A phenylalanine on a strand of the target, the ribonuclease P protein component of an Oscillospiraceae bacterium, formed a meeting point for the CDR1 and CDR3 loops of a 125-residue nanobody. All structures and binding outcomes described here were predicted by computer, and none was measured.

Target sequence: MKNTVSIKENREFSYLYRRGKFISSDCLIIYFRANRFNKNRLGITVSKKVGKAVIRNRVRRRIKESYREVESMLPLSYDFVIVARSSASLADYKKILSALKYLFKKAGLLSYEKNTDRDN

Starting nanobody, numbered sequentially along the chain: QVQLVESGGGSVQAGGSLRLSCAASGQSLSDHVIGWFRQAPGKEREGVAALIDIVDFTYYADSVKGRFTVSLDNAKNTVYLQMNSLKPEDTALYYCAALPLSTSGPPEEEYFAYWGQGTQVTVSA

Here is the predicted structure of the unmutated complex.
Amino acid sequence: MKNTVSIKENREFSYLYRRGKFISSDCLIIYFRANRFNKNRLGITVSKKVGKAVIRNRVRRRIKESYREVESMLPLSYDFVIVARSSASLADYKKILSALKYLFKKAGLLSYEKNTDRDN
Amino acid sequence: QVQLVESGGGSVQAGGSLRLSCAASGQSLSDHVIGWFRQAPGKEREGVAALIDIVDFTYYADSVKGRFTVSLDNAKNTVYLQMNSLKPEDTALYYCAALPLSTSGPPEEEYFAYWGQGTQVTVSA
Repeated sequence: MKNTVSIKENREFSYLYRRGKFISSDCLIIYFRANRFNKNRLGITVSKKVGKAVIRNRVRRRIKESYREVESMLPLSYDFVIVARSSASLADYKKILSALKYLFKKAGLLSYEKNTDRDN
Repeated sequence: QVQLVESGGGSVQAGGSLRLSCAASGQSLSDHVIGWFRQAPGKEREGVAALIDIVDFTYYADSVKGRFTVSLDNAKNTVYLQMNSLKPEDTALYYCAALPLSTSGPPEEEYFAYWGQGTQVTVSA
């Protein structure tokens, strides 16, 4: 990842769960808030309801690869936690990628490539 | 739609314990942000505990930390608030509330969609 570092500490996850905005689809949730760094920070949580470790690791990998594909279209200085819901166990890569794009767009965070209308 | 029914309130002396229950019907509480709130007479309602089962997250207000424990029984679709070492200032009407994870918004009190009717807890000195 070029512009994103991993969230490592449980208290950083907890802060987003408590104070962050969230937006959901059928298979993913994103929690997000602005940070004070010049980079994004990313955590990934895969619910135990998704399955056993092999399945959870596969889902985590698909989420991470989907994030890499969209990273360049995101603003800087945001913390994200992406949560896989139980239906993510049945989602292929294209479904995960599509869901993640939808959620970032709905959050207003895919405006990185958008030409802005200027109010004067 | 989720319907919430609290129970387990009552009167206890300071130092005592109570366990509140909040039984849900309609939808699984594991798909919600679950909150416990309380309102003392003449005061604003305040959050005391929260739980998000899907991410194994619990939160407690500083005033109850170490004394209260929130938990979820998925099989019974019931959330509990274990209240130990109760103090007179814990006297309040206690509510459980749920915010569906299928919606959008911050996990703040005003966004909780479903509320129980409340159960009274009275702690005498």

That residue, target Phe22, lay against binder Val33, Leu99 and Leu101, and its backbone hydrogen-bonded to that of binder Gly105. The binder's CDR2 covered a patch that included target Tyr17 and Arg18 on a helix and Thr45 and Val83 on strands.

## Candidate 1: positions 52 and 101

The binder's isoleucine 52 and leucine 101 were both swapped to methionine. Ile52 had grazed target Tyr17 and Tyr31, while Leu101 had rested on target Phe22 and Ile29. Checked in silico, the pair looked like a downgrade and was dropped.

Met52 settled against Tyr17, but Met101 kept only a backbone hydrogen bond to target Ser24, and binder Ile54 left target Ser47 and Val83. The lost packing probably outweighed the gain, though neither swap could be blamed alone.

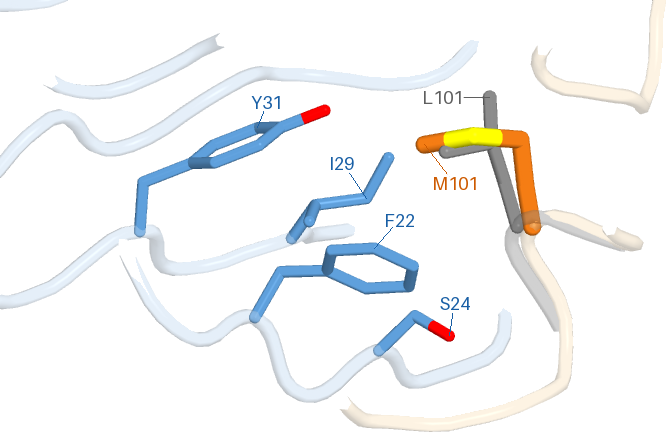
Leucine 101 to methionine, with the old side chain gray, the new one orange, and target Phe22, Ser24, Ile29 and Tyr31 blue. Throughout, dashed lines are the polar contacts of just the one model drawn; the text counts only contacts that most of the models share.

## Candidate 2: positions 55 and 101

Binder valine 55, nestled among target Tyr17, Thr45 and Val83, went to phenylalanine, as did leucine 101 beside target Phe22 and Ile29. This variant was predicted to lose a great deal of affinity. No reliable binding pose emerged, so crowding by the larger rings was only a guess.

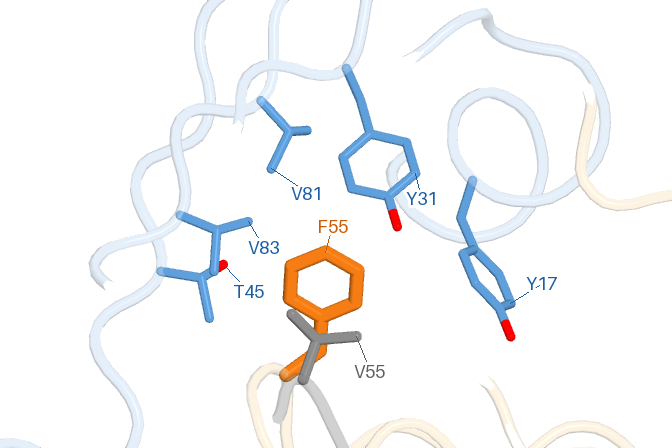
Valine 55 to phenylalanine, near target Tyr17, Tyr31, Thr45 and Val83.

## Candidate 3: position 57

Swapping phenylalanine 57 to serine changed a CDR2 residue that lay along target Ser14, Tyr17 and Arg18. By prediction, it likely made the binder looser than the starting design. Ser57 reached only Tyr17, suggesting that a small polar group could not cover the helix as the ring had.

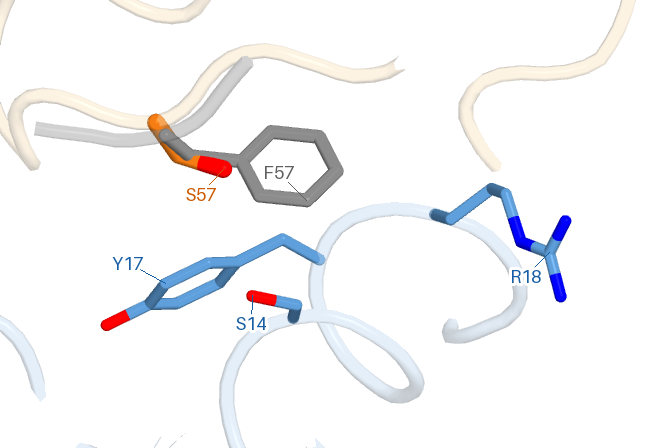
Phenylalanine 57 to serine, beside target Ser14, Tyr17 and Arg18.

## Candidate 4: position 107

In CDR3, proline 107, which leaned on target Arg18, was changed to leucine. The computed result was a step down. Leu107 still met Arg18, so the contacts did not explain it.

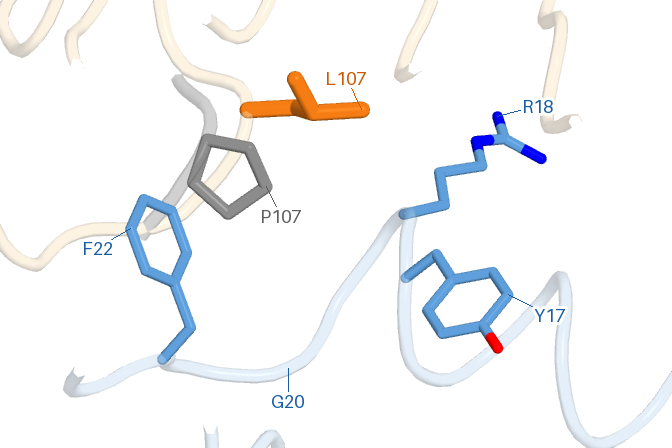
Proline 107 to leucine, with target Tyr17, Arg18, Gly20 and Phe22.

## Candidate 5: positions 54 and 102

This candidate took binder isoleucine 54 to leucine and serine 102 to glycine. Ile54 had sat against target Ser47, Val83 and Arg85, and Ser102 had brushed target Ser24. The variant lost predicted affinity, leaving the starting design in place.

Leu54 retained only Val83, while Gly102 still brushed Ser24. Different branching may have spoiled the fit, or glycine may have loosened CDR3.

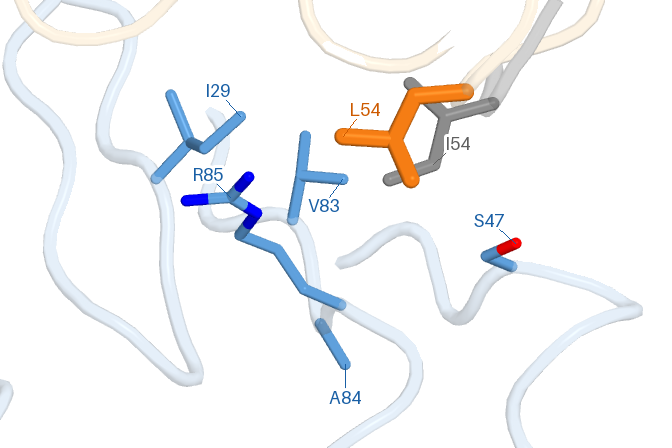
Isoleucine 54 to leucine, among target Ile29, Ser47, Val83 and Arg85.

## Candidate 6: position 106

Proline 106 in CDR3, which skimmed target Gly20, Lys21 and Phe22, was swapped to serine. The modelled binder was likely tighter, and it became the best design so far. Ser106 rested against Lys21, perhaps because removing proline's backbone constraint let the loop settle closer to the strand.

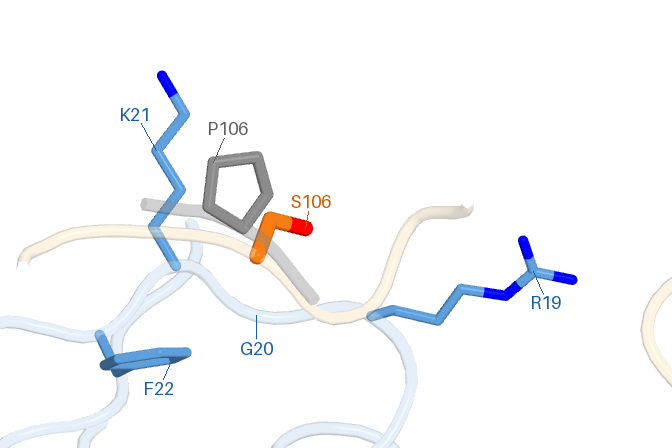
Proline 106 to serine, alongside target Arg19, Gly20, Lys21 and Phe22.

## Candidate 7: position 57

With Ser106 carried forward, binder phenylalanine 57, now lying on target Ser14 and Tyr17, went to leucine. In silico, this looked like a downgrade. Leu57 touched the same residues, so the contacts gave no clear cause. Together with the serine result, it suggested that this helix face preferred a broad aromatic surface.

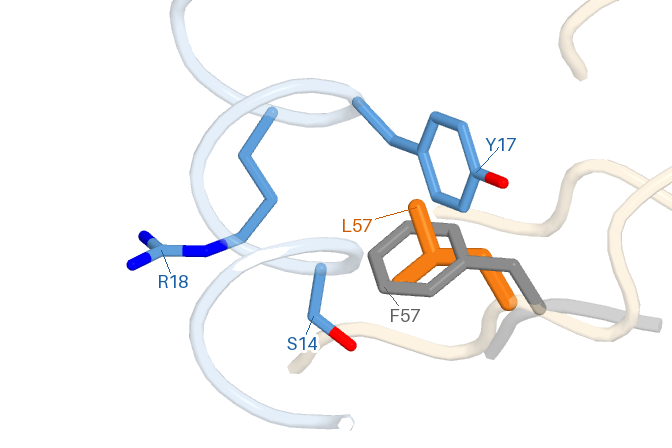
Phenylalanine 57 to leucine, next to target Ser14, Tyr17 and Arg18.

## Candidate 8: position 108

Glutamate 108 in CDR3, then in a salt bridge with target Arg19, was shortened to aspartate. The variant roughly kept its predicted affinity and was not adopted. Asp108 had no lasting target contact, implying that the bridge was worth little, as is common where water competes for charges.

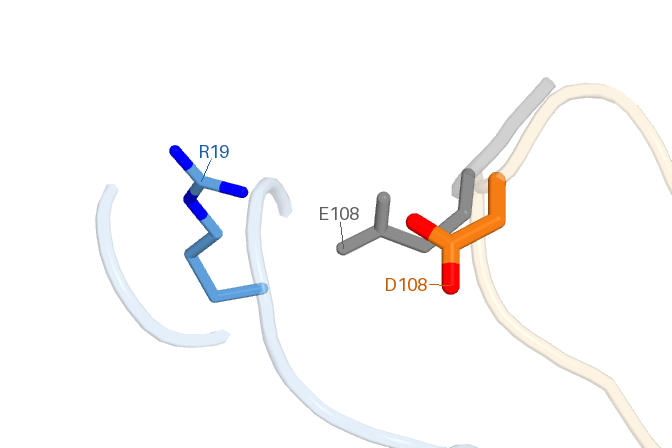
Glutamate 108 to aspartate, with target Arg19.

## Candidate 9: positions 99 and 107

Two CDR3 swaps came together, leucine 99 to isoleucine and proline 107 to leucine. The old residues had touched target Phe22 and Arg18, respectively. The pair was predicted to make the binder far tighter, and both joined Ser106 in the best design so far.

Each new residue kept its predecessor's partner. Binder Ser104 regained a starting contact with target Ile23, and binder Glu108 lost its salt bridge. Since Leu107 had fared worse alone, its effect may have depended on Ile99 or Ser106 reshaping the loop. Ile99 was never tested separately, so the credit could not be divided.

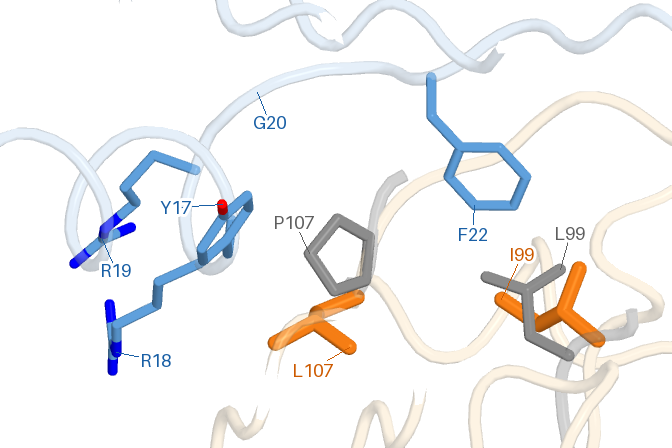
Proline 107 to leucine and leucine 99 to isoleucine, with target Tyr17, Arg18, Arg19 and Phe22.

## Candidate 10: positions 55 and 104

Binder valine 55 went to proline and serine 104 to leucine. Val55 had contacted target Tyr17, Thr45 and Val83, and Ser104 had touched target Ile23. On computation, this looked like a severe downgrade.

Pro55 traded Thr45 for target Tyr31, and Leu104 moved to target Phe32. Binder Ile54 lost target Val83 and Arg85. A new salt bridge from binder Asp31 to Arg85 and a backbone hydrogen bond between binder Leu101 and target Ser24 apparently did not compensate.

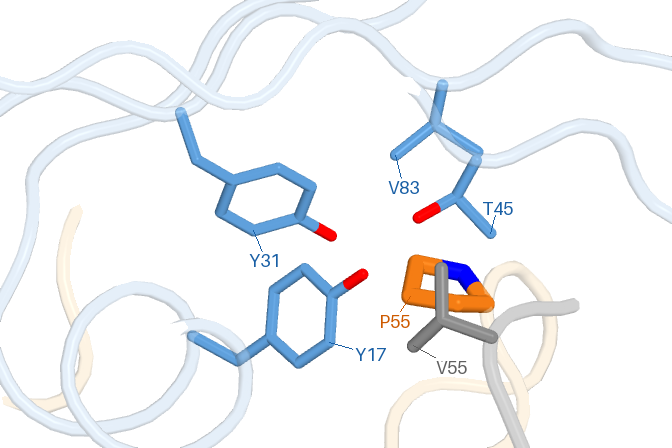
Valine 55 to proline, among target Tyr17, Tyr31, Thr45 and Val83.

## Candidate 11: position 55

Binder valine 55 was next changed to proline alone, in its seat against target Tyr17, Thr45 and Val83. The variant was computed to lose much of its affinity, so this swap sufficed for a large drop.

Pro55 again exchanged Thr45 for target Tyr31, and binder Asp31 paired with target Arg85. Binder Ile54 left Val83 and Arg85 for target Lys49. Proline restricts the backbone and lacks an amide hydrogen, so it probably bent CDR2 and displaced its neighbour.

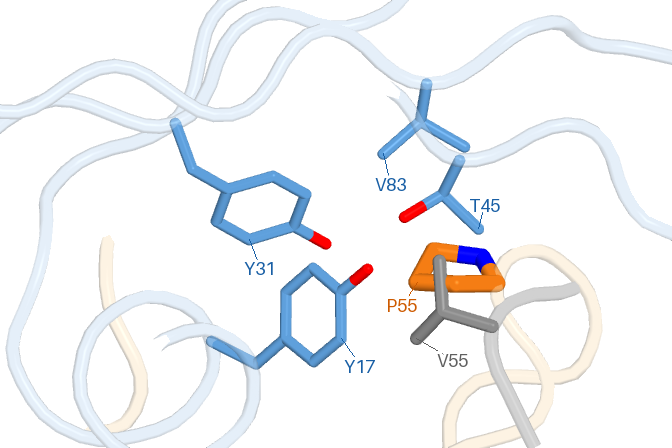
Valine 55 to proline, facing target Tyr17, Tyr31, Thr45 and Val83.

## Candidate 12: position 108

Binder glutamate 108, by now without a stable partner on the target, was again swapped to aspartate. The binder was expected to be neither tighter nor looser, and glutamate stayed. Asp108 found no partner either, consistent with a position that contributed little.

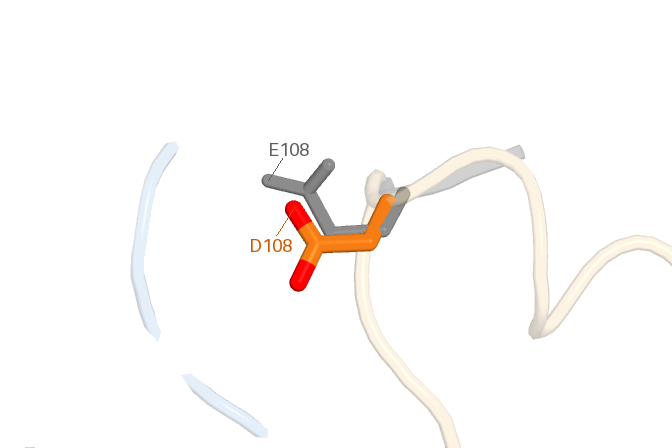
Glutamate 108 to aspartate, with no target residue near enough to draw.

## Candidate 13: positions 55 and 108

This candidate combined valine 55 to proline with glutamate 108 to aspartate. Of the old binder residues, only Val55 had steadily engaged the target, at Tyr17, Thr45 and Val83. Checked in silico, the combination looked like a downgrade.

The contacts of binder Pro55, Ile54 and Asp31 shifted as they had with proline alone, again pointing to a distorted CDR2. Asp108 stayed unengaged. Binder Tyr111 gained a hydrogen bond to target Lys21, which may have softened the loss.

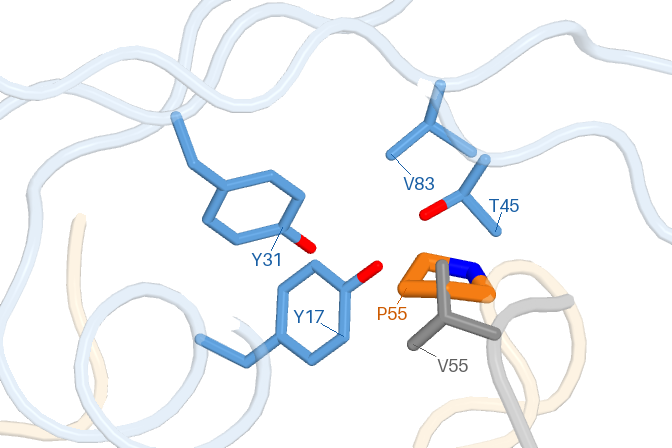
Valine 55 to proline, shown with target Tyr17, Tyr31, Thr45 and Val83.

## Candidate 14: position 54

Binder isoleucine 54, which pressed on target Val83 and Arg85, was trimmed to valine. The variant held about the same predicted affinity and was not kept. Val54 made only glancing contact with target Ile29, Ser47 and Val83. Close packing here thus seemed dispensable, and its loss probably did not fully explain the Pro55 results.

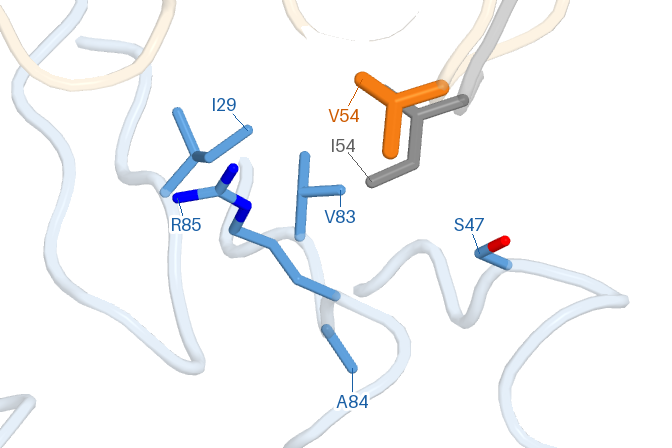
Isoleucine 54 to valine, near target Ile29, Ser47, Val83 and Arg85.

## Candidate 15: position 100

Proline 100 in CDR3, at the fringe of target Phe22, became aspartate. In the model, this likely left binding about as tight as in the best design so far, so proline remained. Asp100 was equally marginal to Phe22, which may be why its charge was tolerated.

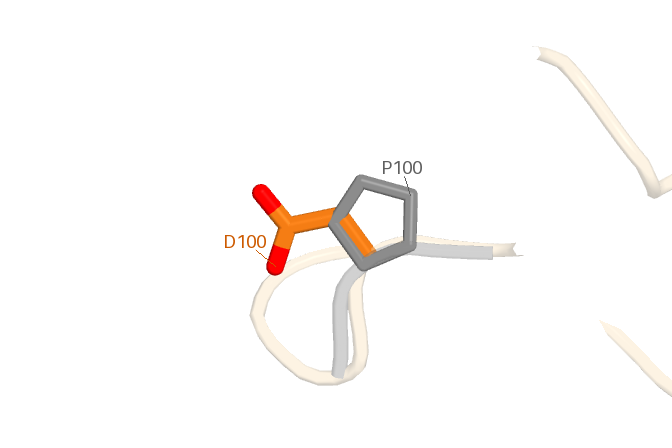
Proline 100 to aspartate, with no target residue within drawing distance.

## Candidate 16: positions 54 and 55

Binder isoleucine 54 went to valine and valine 55 to proline. Both had touched target Val83, with Ile54 also on target Arg85 and Val55 on target Tyr17 and Thr45. The computed verdict was a downgrade, and the pair was set aside.

Val54 lay against target Lys49, Pro55 met target Tyr17, Tyr31 and Val83, and binder Asp31 bridged to Arg85. Proline was the likelier cause, since Val54 alone had been neutral.

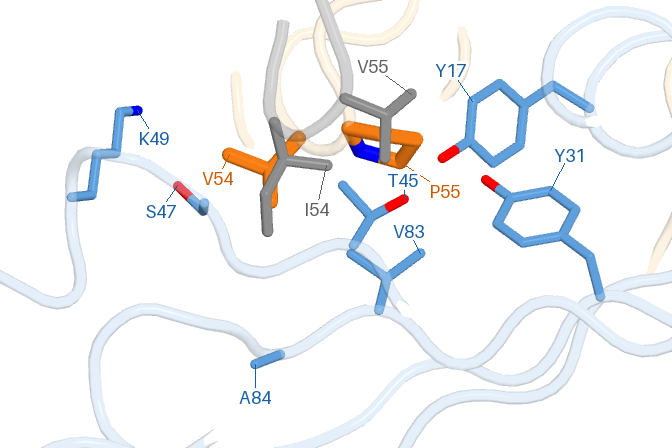
Isoleucine 54 to valine and valine 55 to proline, with target Tyr17, Tyr31, Thr45, Lys49 and Val83.

## What the predictions favored

The best design overall was candidate 9, predicted to bind far better than the start. It carried leucine 99 to isoleucine, proline 106 to serine and proline 107 to leucine.

Final sequence: QVQLVESGGGSVQAGGSLRLSCAASGQSLSDHVIGWFRQAPGKEREGVAALIDIVDFTYYADSVKGRFTVSLDNAKNTVYLQMNSLKPEDTALYYCAAIPLSTSGSLEEEYFAYWGQGTQVTVSA

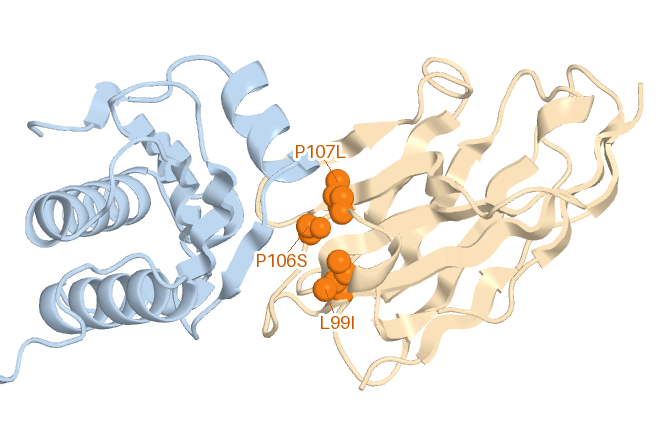
The whole final complex, with the target pale blue, the binder pale orange and side chains that differ from the start as orange spheres.

In CDR2, the predictions favored a compact valine at 55 against target Tyr17, Thr45 and Val83, and an aromatic ring at 57 along the helix. Position 54 accepted isoleucine or valine, both branched close to the backbone. Binder Tyr59, never varied, hydrogen-bonded to target Arg18.

Around target Phe22, they favored hydrophobic side chains at binder 33, 99 and 101, with CDR3 held along the strand by backbone hydrogen bonds to target Phe22 and Ser24. The predicted gains came in this loop, from serine at 106 against target Lys21, then from isoleucine at 99 together with leucine at 107. Binder positions 100 and 108 were indifferent to aspartate.

The predictions argued against proline at 55 and against serine or leucine at 57. Phenylalanine at 55, leucine at 54 and replacements for Leu101 were also suspect, though tested only in pairs. Overall, the modelled site rewarded well-fitted nonpolar side chains and backbone pairing more than salt bridges.